Engineer: The target is the FlgN protein from Clostridium: MIKDLKSVLKQEINIVNNLLDLLEEQHSYLVNQEVFNLDSIISKIEVVGKALAKEETKRRTLLNDKTMSSLLLEFGEDTELEELYKGLLTLLENVKTQKDSNDLIIKQTLSYTNSMLNMLKPRKENNTYNVNGKFKK
The starting nanobody, numbered sequentially along its chain, is: QVQLQESGGGLVQPGGSLRLSCAASGSGFRVSYLGWYRQAPGKQREPVAISPFTDSTIYAEPVKGRFTISRDNAQNKVYLQMNSLKPEDTAVYYCWLRNVVGSSESWGQGTQVTVSS

This is the structural model for those sequences.
């Protein structure tokens, strides 16, 4: 069990590292407004995300309802197992940070586009009530 | 593979400090064990400091409290801060990297550190 668990953790680390690389690449495309590359990178991120989910399922099956924390208490002298798990958690935090940063840029871009479209909407003749549109205020 | 290049060595008086730097090229730095080894004349190469990609660094007993290893994954660099240097620290210092997934190893060419009055 411990040997198989280490193997799965190593694979998860590899996959999360690839995901982080893709998210950093996405960030570059977003900041530099490289629109031709954005569709391609989204597809790559989805593929790697599915691979991570499969490896997480393998880990849960090996753990059989135990948590990694409870297992590390039981096998606390296995420093490689602890190092691999801590490393995975650190990489996942970096992924979350990078994903949140990318999502913020995406939201800002969408908000700007929506504001531009609202400013360009034609007014209907004979309708004077204020719809809850922000560009007329 | 990964190529490693050390810098920052030199001549320093006892009690002085040096900061070694190692630049890595290639992929996989973020998911690698990093370290510094040293080799004094007539002796075997020995580990000095090892940084897994967690916070759990390992130091050889003669350097504990005086040397600090650190890593910068954004710039693909690993550092060794050497304080309170002693003549016994005189050696060629080597940067070392081992990828966690593939288990491949890389070594730098070494940088000379000489501690002498």
């Amino acid at each position: 069990m411990i040997k198989d668990l280490k193997s799965v953790l190593k694979q998860e680390i590899n996959i999360v590292n690839n995901l982080l690389d893709l998210l950093e690449e996405q960030h570059s495309y977003l900041v530099n407004q490289e629109v031709f590359n954005l569709d391609s990178i989204i597809s790559k991120i989805e593929v790697v995300g599915k691979a991570l989910a499969k490896e997480e399922t393998k880990r849960r099956t090996l753990l059989n309802d135990k948590t990694m924390s409870s297992l590390l208490l039981e096998f606390g002298e296995d420093t490689e197992l602890e190092e691999l798990y801590k490393g995975l958690l650190t990489l996942l935090e970096n992924v979350k940070t990078q994903k949140d940063s990318n999502d913020l840029i995406i939201k800002q871009t969408l908000s700007y586009t929506n504001s531009m479209l609202n400013m360009l909407k034609p007014r209907k003749e004979n309708n004077t009530y204020n719809v809850n549109g922000k560009f007329k205020k | 593979q990964v190529q490693l290049q050390e810098s920052g060595g030199g001549l320093v008086q006892p009690g002085g400090s040096l900061r070694l730097s190692c630049a890595a090229s290639g992929s996989g730095f973020r998911v690698s064990y990093l370290g510094w080894y040293r080799q004094a004349p007539g002796k075997q190469r020995e580990p000095v400091a090892i940084s897994p990609f967690t916070d759990s660094t390992i130091y050889a007993e003669p350097v504990k409290g005086r040397f600090t290893i650190s890593r910068d994954n954004a710039q693909n660099k690993v550092y060794l801060q050497m304080n309170s240097l002693k003549p016994e620290d005189t050696a060629v210092y080597y940067c070392w990297l081992r990828n966690v997934v593939g288990s491949s190893e890389s070594w730098g060419q070494g940088t000379q550190v000489t501690v002498s009055s």

Analyst: All structures and binding effects here come from computation, not from measurement in a laboratory.

Engineer: What does F53R do to the nanobody's CDR2?

Analyst: F53 rests against the target's I13 and G87, and its backbone hydrogen-bonds to E83. The replacement is predicted to be damaging, and the mutant has no reliable placement on the target. A charged side chain probably suits this nonpolar patch poorly.

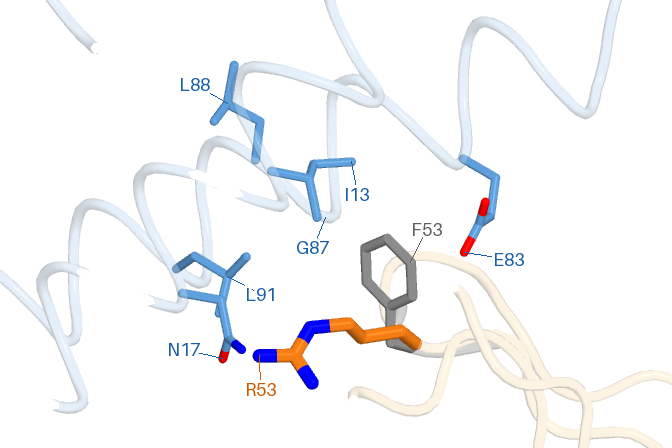
F53R is overlaid on the baseline pose near target I13, E83 and G87, with the old side chain gray, the new one orange and target residues blue. These views use one predicted model apiece and draw its polar contacts as dashes; the discussion ignores those that don't recur across predictions.

Engineer: And F53Q, with no charge?

Analyst: Glutamine takes over from the same ring beside target I13 and G87. The modelled interaction gets weaker, and the pose is again uncertain. This suggests that polarity, even without charge, is unwelcome here.

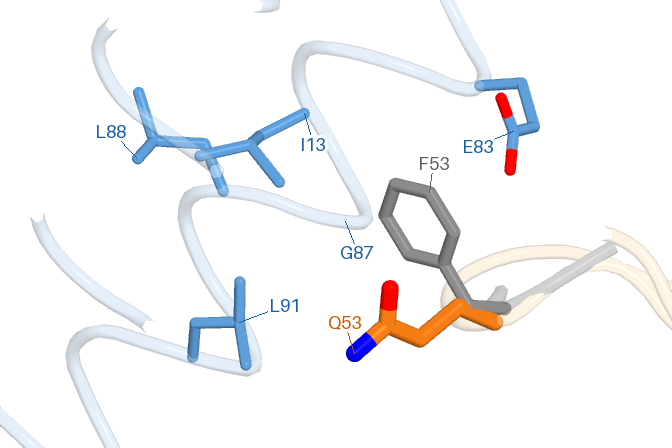
F53Q is overlaid on the baseline pose near target I13, E83 and G87.

Engineer: What about V31L+Y33W+V101A?

Analyst: In CDR1, V31 touches target I13, N17 and L91, and Y33 lies against E83. In CDR3, V101 meets N14. The combination is predicted to weaken binding. With no dependable pose and three replacements at once, the cause cannot be singled out.

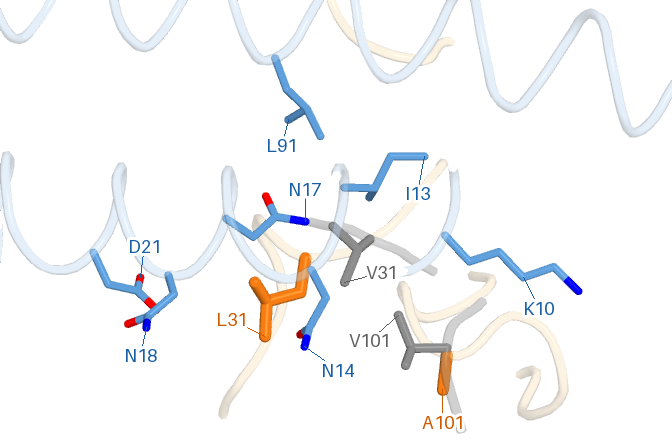
V31L and V101A are shown near target I13, N14, N17 and L91.

Engineer: How does R30A+P52E+F53P fare?

Analyst: R30, in CDR1, forms salt bridges with target D21 and E24, hydrogen-bonds to the side chain and backbone of N17, and leans on L20 and L91. P52 touches E83, and F53 covers I13 and G87. This mutant is predicted to be damaging, and its position is unresolved. Losing the arginine, placing an acid near E83 and removing the ring could each contribute.

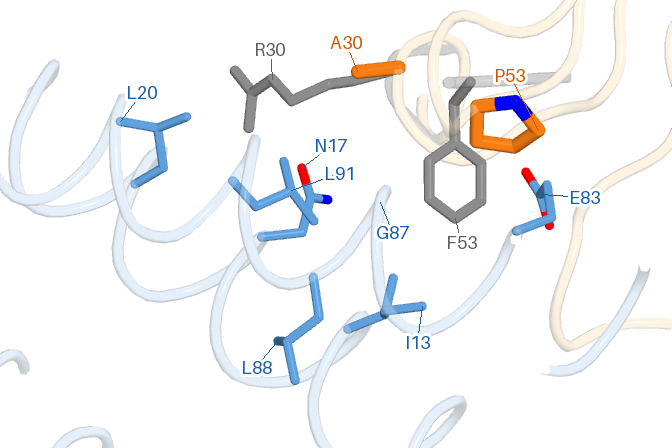
R30A and F53P are overlaid on the baseline pose near target I13, N17, L20, G87 and L91.

Engineer: What happens with Y33M alone?

Analyst: The binder's tyrosine sits against target E83. With methionine, the modelled interaction gets weaker and no trustworthy pose emerges. Methionine has no hydrogen-bond donor to offer a carboxylate, which may make it a poorer neighbor.

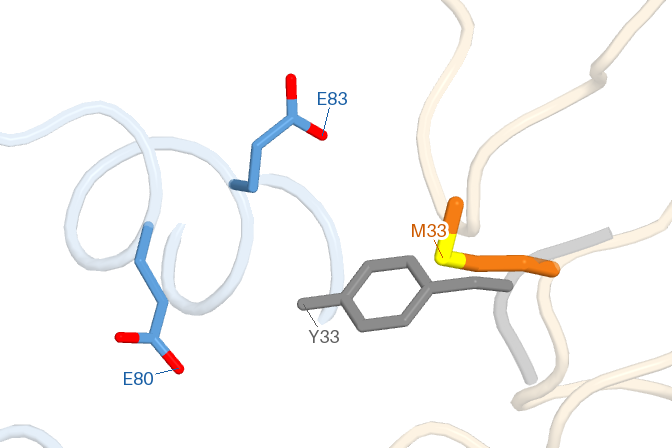
Y33M is shown near target E80 and E83.

Engineer: What does R30Y do?

Analyst: It changes the arginine that reaches target N17, D21 and E24 across L20 and L91. Binding is predicted to weaken, with the docking left uncertain. Tyrosine could cover the leucines, but it has no positive charge for the acids, a likely drawback.

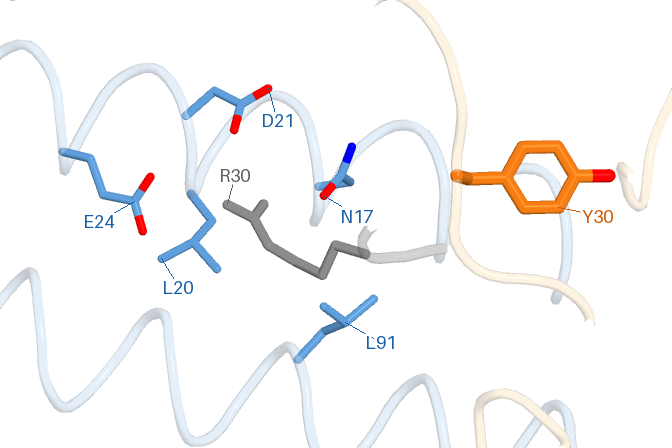
R30Y is overlaid on the baseline pose near target N17, L20, D21, E24 and L91.

Engineer: And T54K in CDR2?

Analyst: T54 nestles against target E83 and K86. Lysine is predicted to be damaging, and the mutant cannot be placed reliably. It might in principle pair with E83, but its length and the like charge of K86 may count against it.

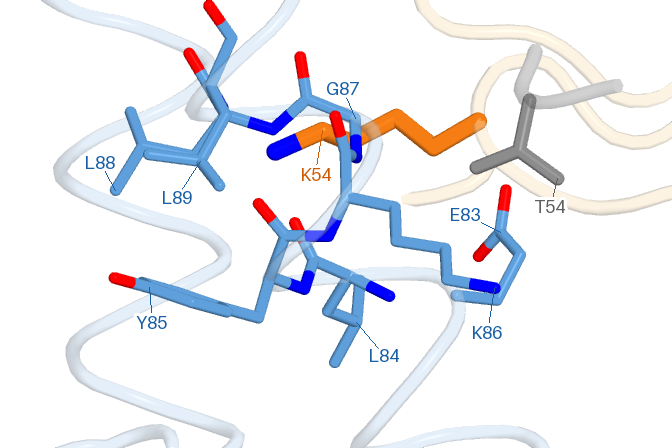
T54K is overlaid on the baseline pose near target E83, K86 and G87.

Engineer: What about R30N?

Analyst: R30 supplies both hydrogen bonds to target N17 and charge pairing with D21 and E24. The modelled interaction gets weaker with asparagine, and the pose is in doubt. A short, neutral amide probably cannot span these partners.

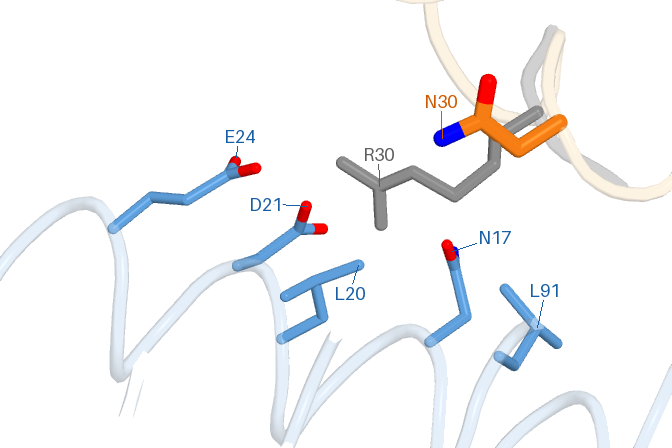
R30N is overlaid on the baseline pose near target N17, D21 and E24.

Engineer: How about R30K, which keeps the charge?

Analyst: The arginine's flat guanidinium group sits among target N17, D21 and E24. Lysine is predicted to weaken binding and gives no convincing pose. Charge alone therefore seems insufficient, perhaps because a single amino group cannot donate hydrogen bonds over so broad an area.

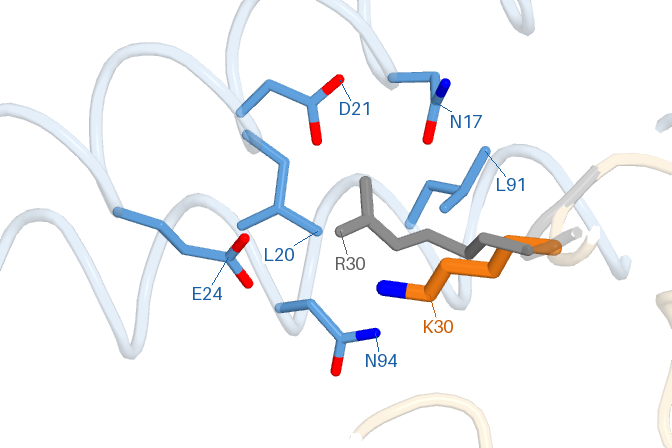
R30K is overlaid on the baseline pose near target N17, D21 and E24.

Engineer: What comes of P52V+T54P+V100M?

Analyst: P52 contacts target E83, T54 contacts E83 and K86, and V100 in CDR3 only grazes K10 and L84. Together the replacements are predicted to be damaging, with no settled placement. Moving a proline could reshape CDR2, but that cannot be separated from the other changes.

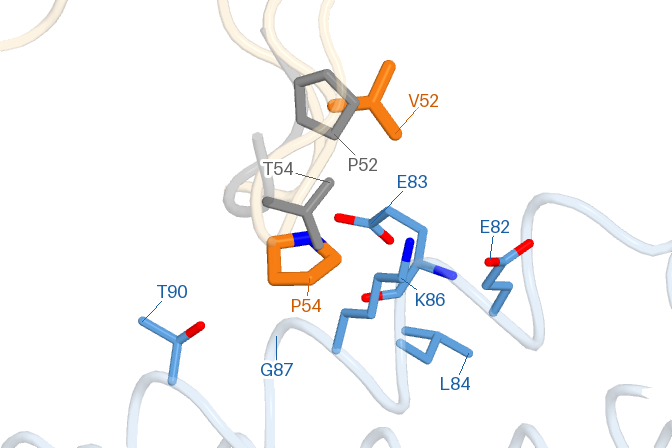
T54P and P52V are overlaid on the baseline pose near target E83, K86 and G87.

Engineer: And V100L by itself?

Analyst: The valine makes only faint contact with target K10 and L84. With leucine the modelled interaction gets weaker, and the pose is unreliable. Such faint contacts do not explain the loss, though valine's compact, branched shape may support the loop.

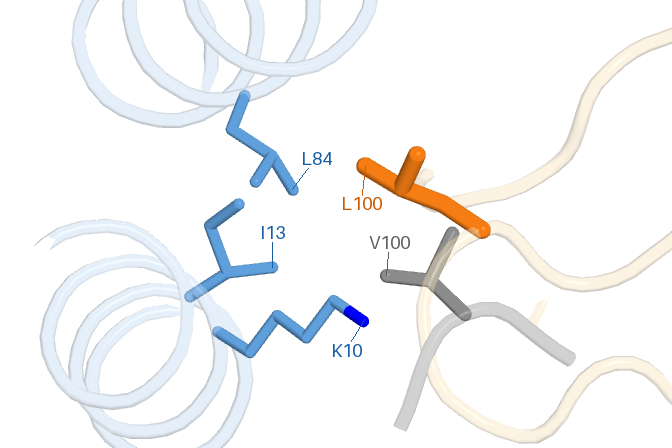
V100L is shown near target K10, I13 and L84.

Engineer: What does G102T do in CDR3?

Analyst: G102 has no persistent contact with the target. The replacement is predicted to be advantageous, and this mutant becomes the baseline. T102 also stays clear of the target, while the binder's F53 gains contact with L91. Threonine may restrict a flexible loop, an indirect effect that the contacts cannot confirm.

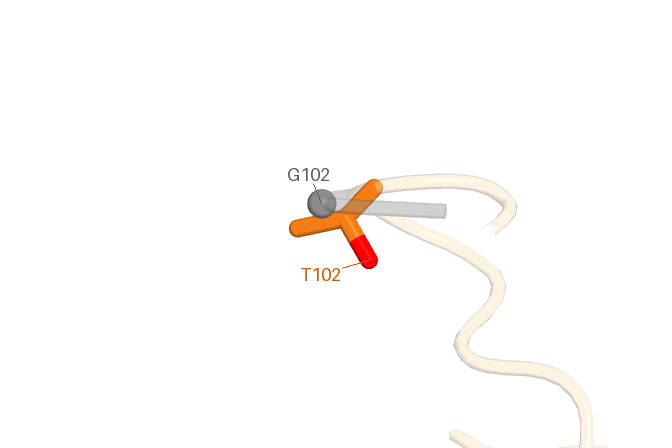
G102T is shown, with no target residue near enough to draw.

Engineer: On that baseline, what about V31I+Y33N+P52Y?

Analyst: In this model V31 touches target I13 and N17, Y33 hydrogen-bonds to E83, and P52 has no lasting contact. The trio is predicted to strengthen binding and is carried forward. I31 keeps the same partners, N33 preserves the hydrogen bond, and Y52 just brushes E83. Elsewhere F53 trades L91 for side-on contact with E83, and V101 gains I13. The loops may fit more snugly, but no individual replacement can take the credit.

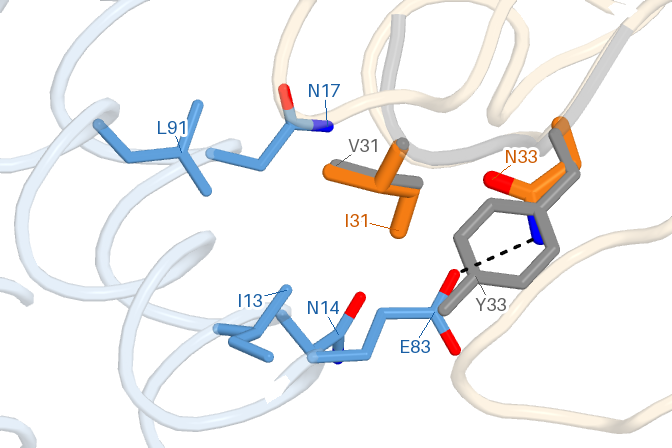
V31I and Y33N are shown near target I13, N17 and E83.

Engineer: How does S103D fare?

Analyst: S103, in CDR3, lightly touches target K10. The modelled interaction gets stronger, so the aspartate joins the baseline. D103 forms a salt bridge with K10, although it also comes near the like-charged E80. The attraction apparently outweighs that repulsion.

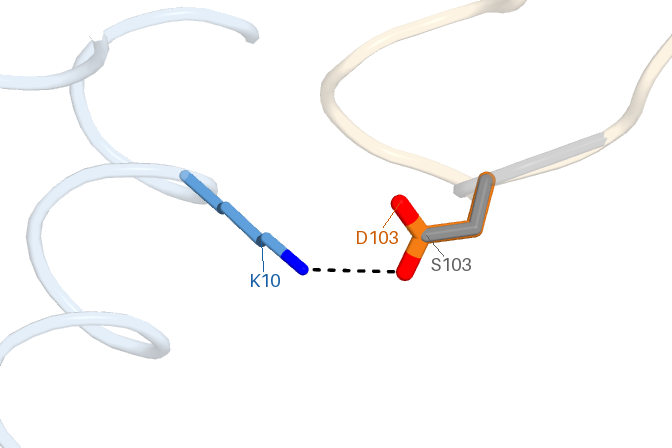
S103D is shown beside target K10.

Engineer: What about L34V in CDR1?

Analyst: L34 does not engage the target. Valine is predicted to be tolerated, with about the same result, and the baseline keeps leucine. V34 makes no steady contact either, so a modest change in hydrophobic size here probably leaves the binding surface alone.

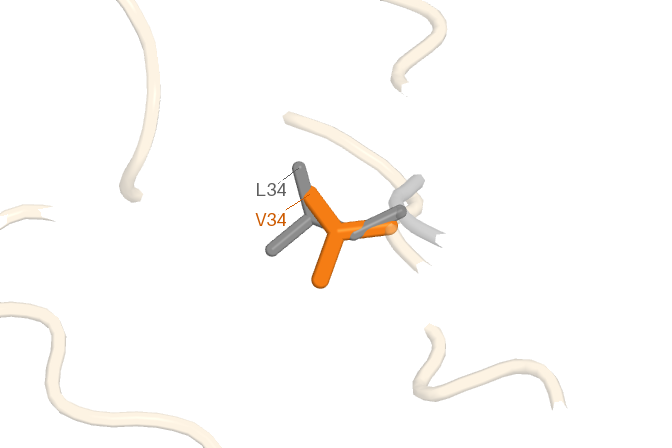
L34V is shown, with no target residue within drawing range.

Engineer: And F53L?

Analyst: F53 now lies against target I13, E83 and G87. Predicted binding is essentially unchanged, and phenylalanine stays. L53 retains only G87, while the binder's V100 gains L84 and T54 loses E83. Set beside arginine and glutamine, this suggests that hydrophobicity matters more than the ring, though those mutants come from the starting design.

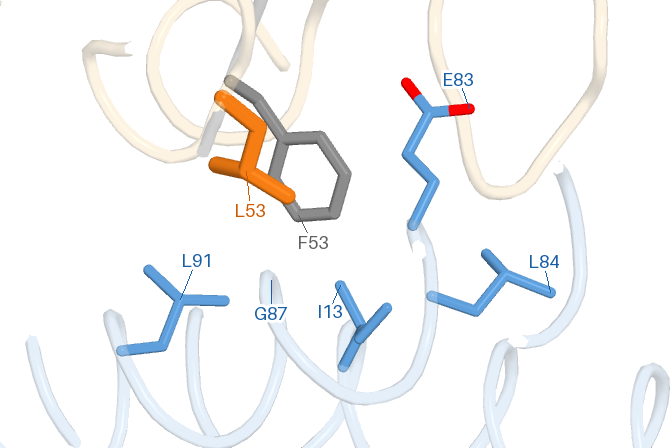
F53L is shown near target I13, E83, L84 and G87.

Engineer: What does D55G do in CDR2?

Analyst: D55 makes only glancing contact with target T90. Glycine is predicted to be advantageous and enters the baseline. G55 has no steady target contact, so there is no direct explanation. It may ease the turn of the loop, or remove a charge that has no partner.

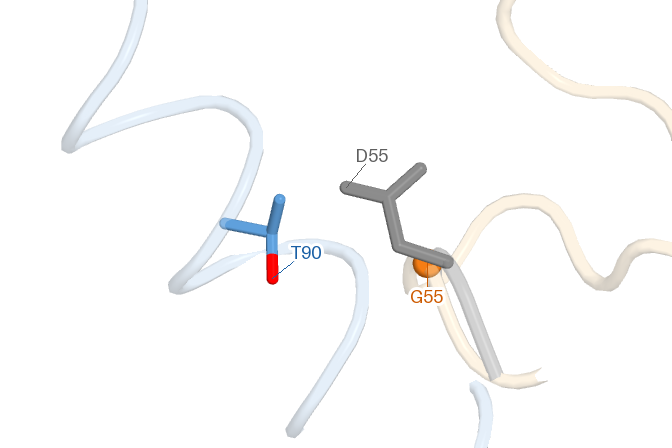
D55G is shown near target T90.

Engineer: What about R30H?

Analyst: R30 still bonds to target N17, pairs with D21 and E24, and lies across L20 and L91. Histidine is predicted to weaken binding severely, leaving no credible pose, and the baseline stands. Being shorter and mostly uncharged, it probably cannot reproduce arginine's network.

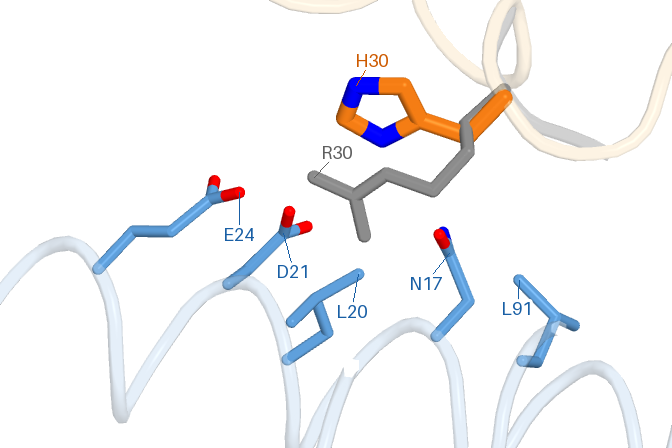
R30H is overlaid on the baseline pose near target N17, L20, D21, E24 and L91.

Engineer: Which design comes out best overall?

Analyst: It is the one carrying V31I+Y33N+P52Y+D55G+G102T+S103D. Its modelled interaction is far stronger than that of the starting design, and its interface is predicted with confidence.
Its sequence is: QVQLQESGGGLVQPGGSLRLSCAASGSGFRISNLGWYRQAPGKQREPVAISYFTGSTIYAEPVKGRFTISRDNAQNKVYLQMNSLKPEDTAVYYCWLRNVVTDSESWGQGTQVTVSS

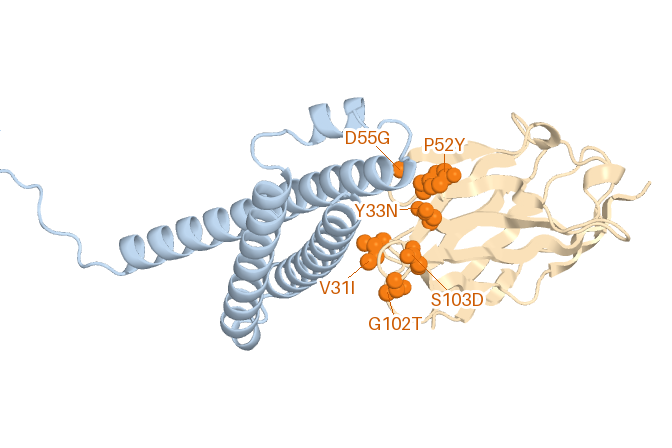
The final complex is shown with the target pale blue, the binder pale orange and the side chains that differ from the start as orange spheres.

Engineer: What does this target want from a binder?

Analyst: The predictions favor arginine at binder position 30, where one long side chain serves the target's acidic D21 and E24, polar N17 and hydrophobic L20 and L91. Lysine, asparagine, tyrosine and histidine all fall short there.

They also favor hydrophobic residues around target I13 and G87. Binder I31 covers I13 and N17, V101 meets K10, I13 and N14, and position 53 takes phenylalanine or leucine.

The target's charged residues appear to want well-placed partners: a hydrogen-bond donor such as binder N33 for E83, and an acid at 103 for K10. The compact T54 fits against E83, K86 and G87, with its backbone hydrogen-bonding to T90. Threonine at 102 and glycine at 55 are favored without steady contacts, perhaps through loop shape.

Besides replacing R30, the changes the predictions argue against are arginine or glutamine at 53, lysine at 54, methionine at 33 and leucine at 100.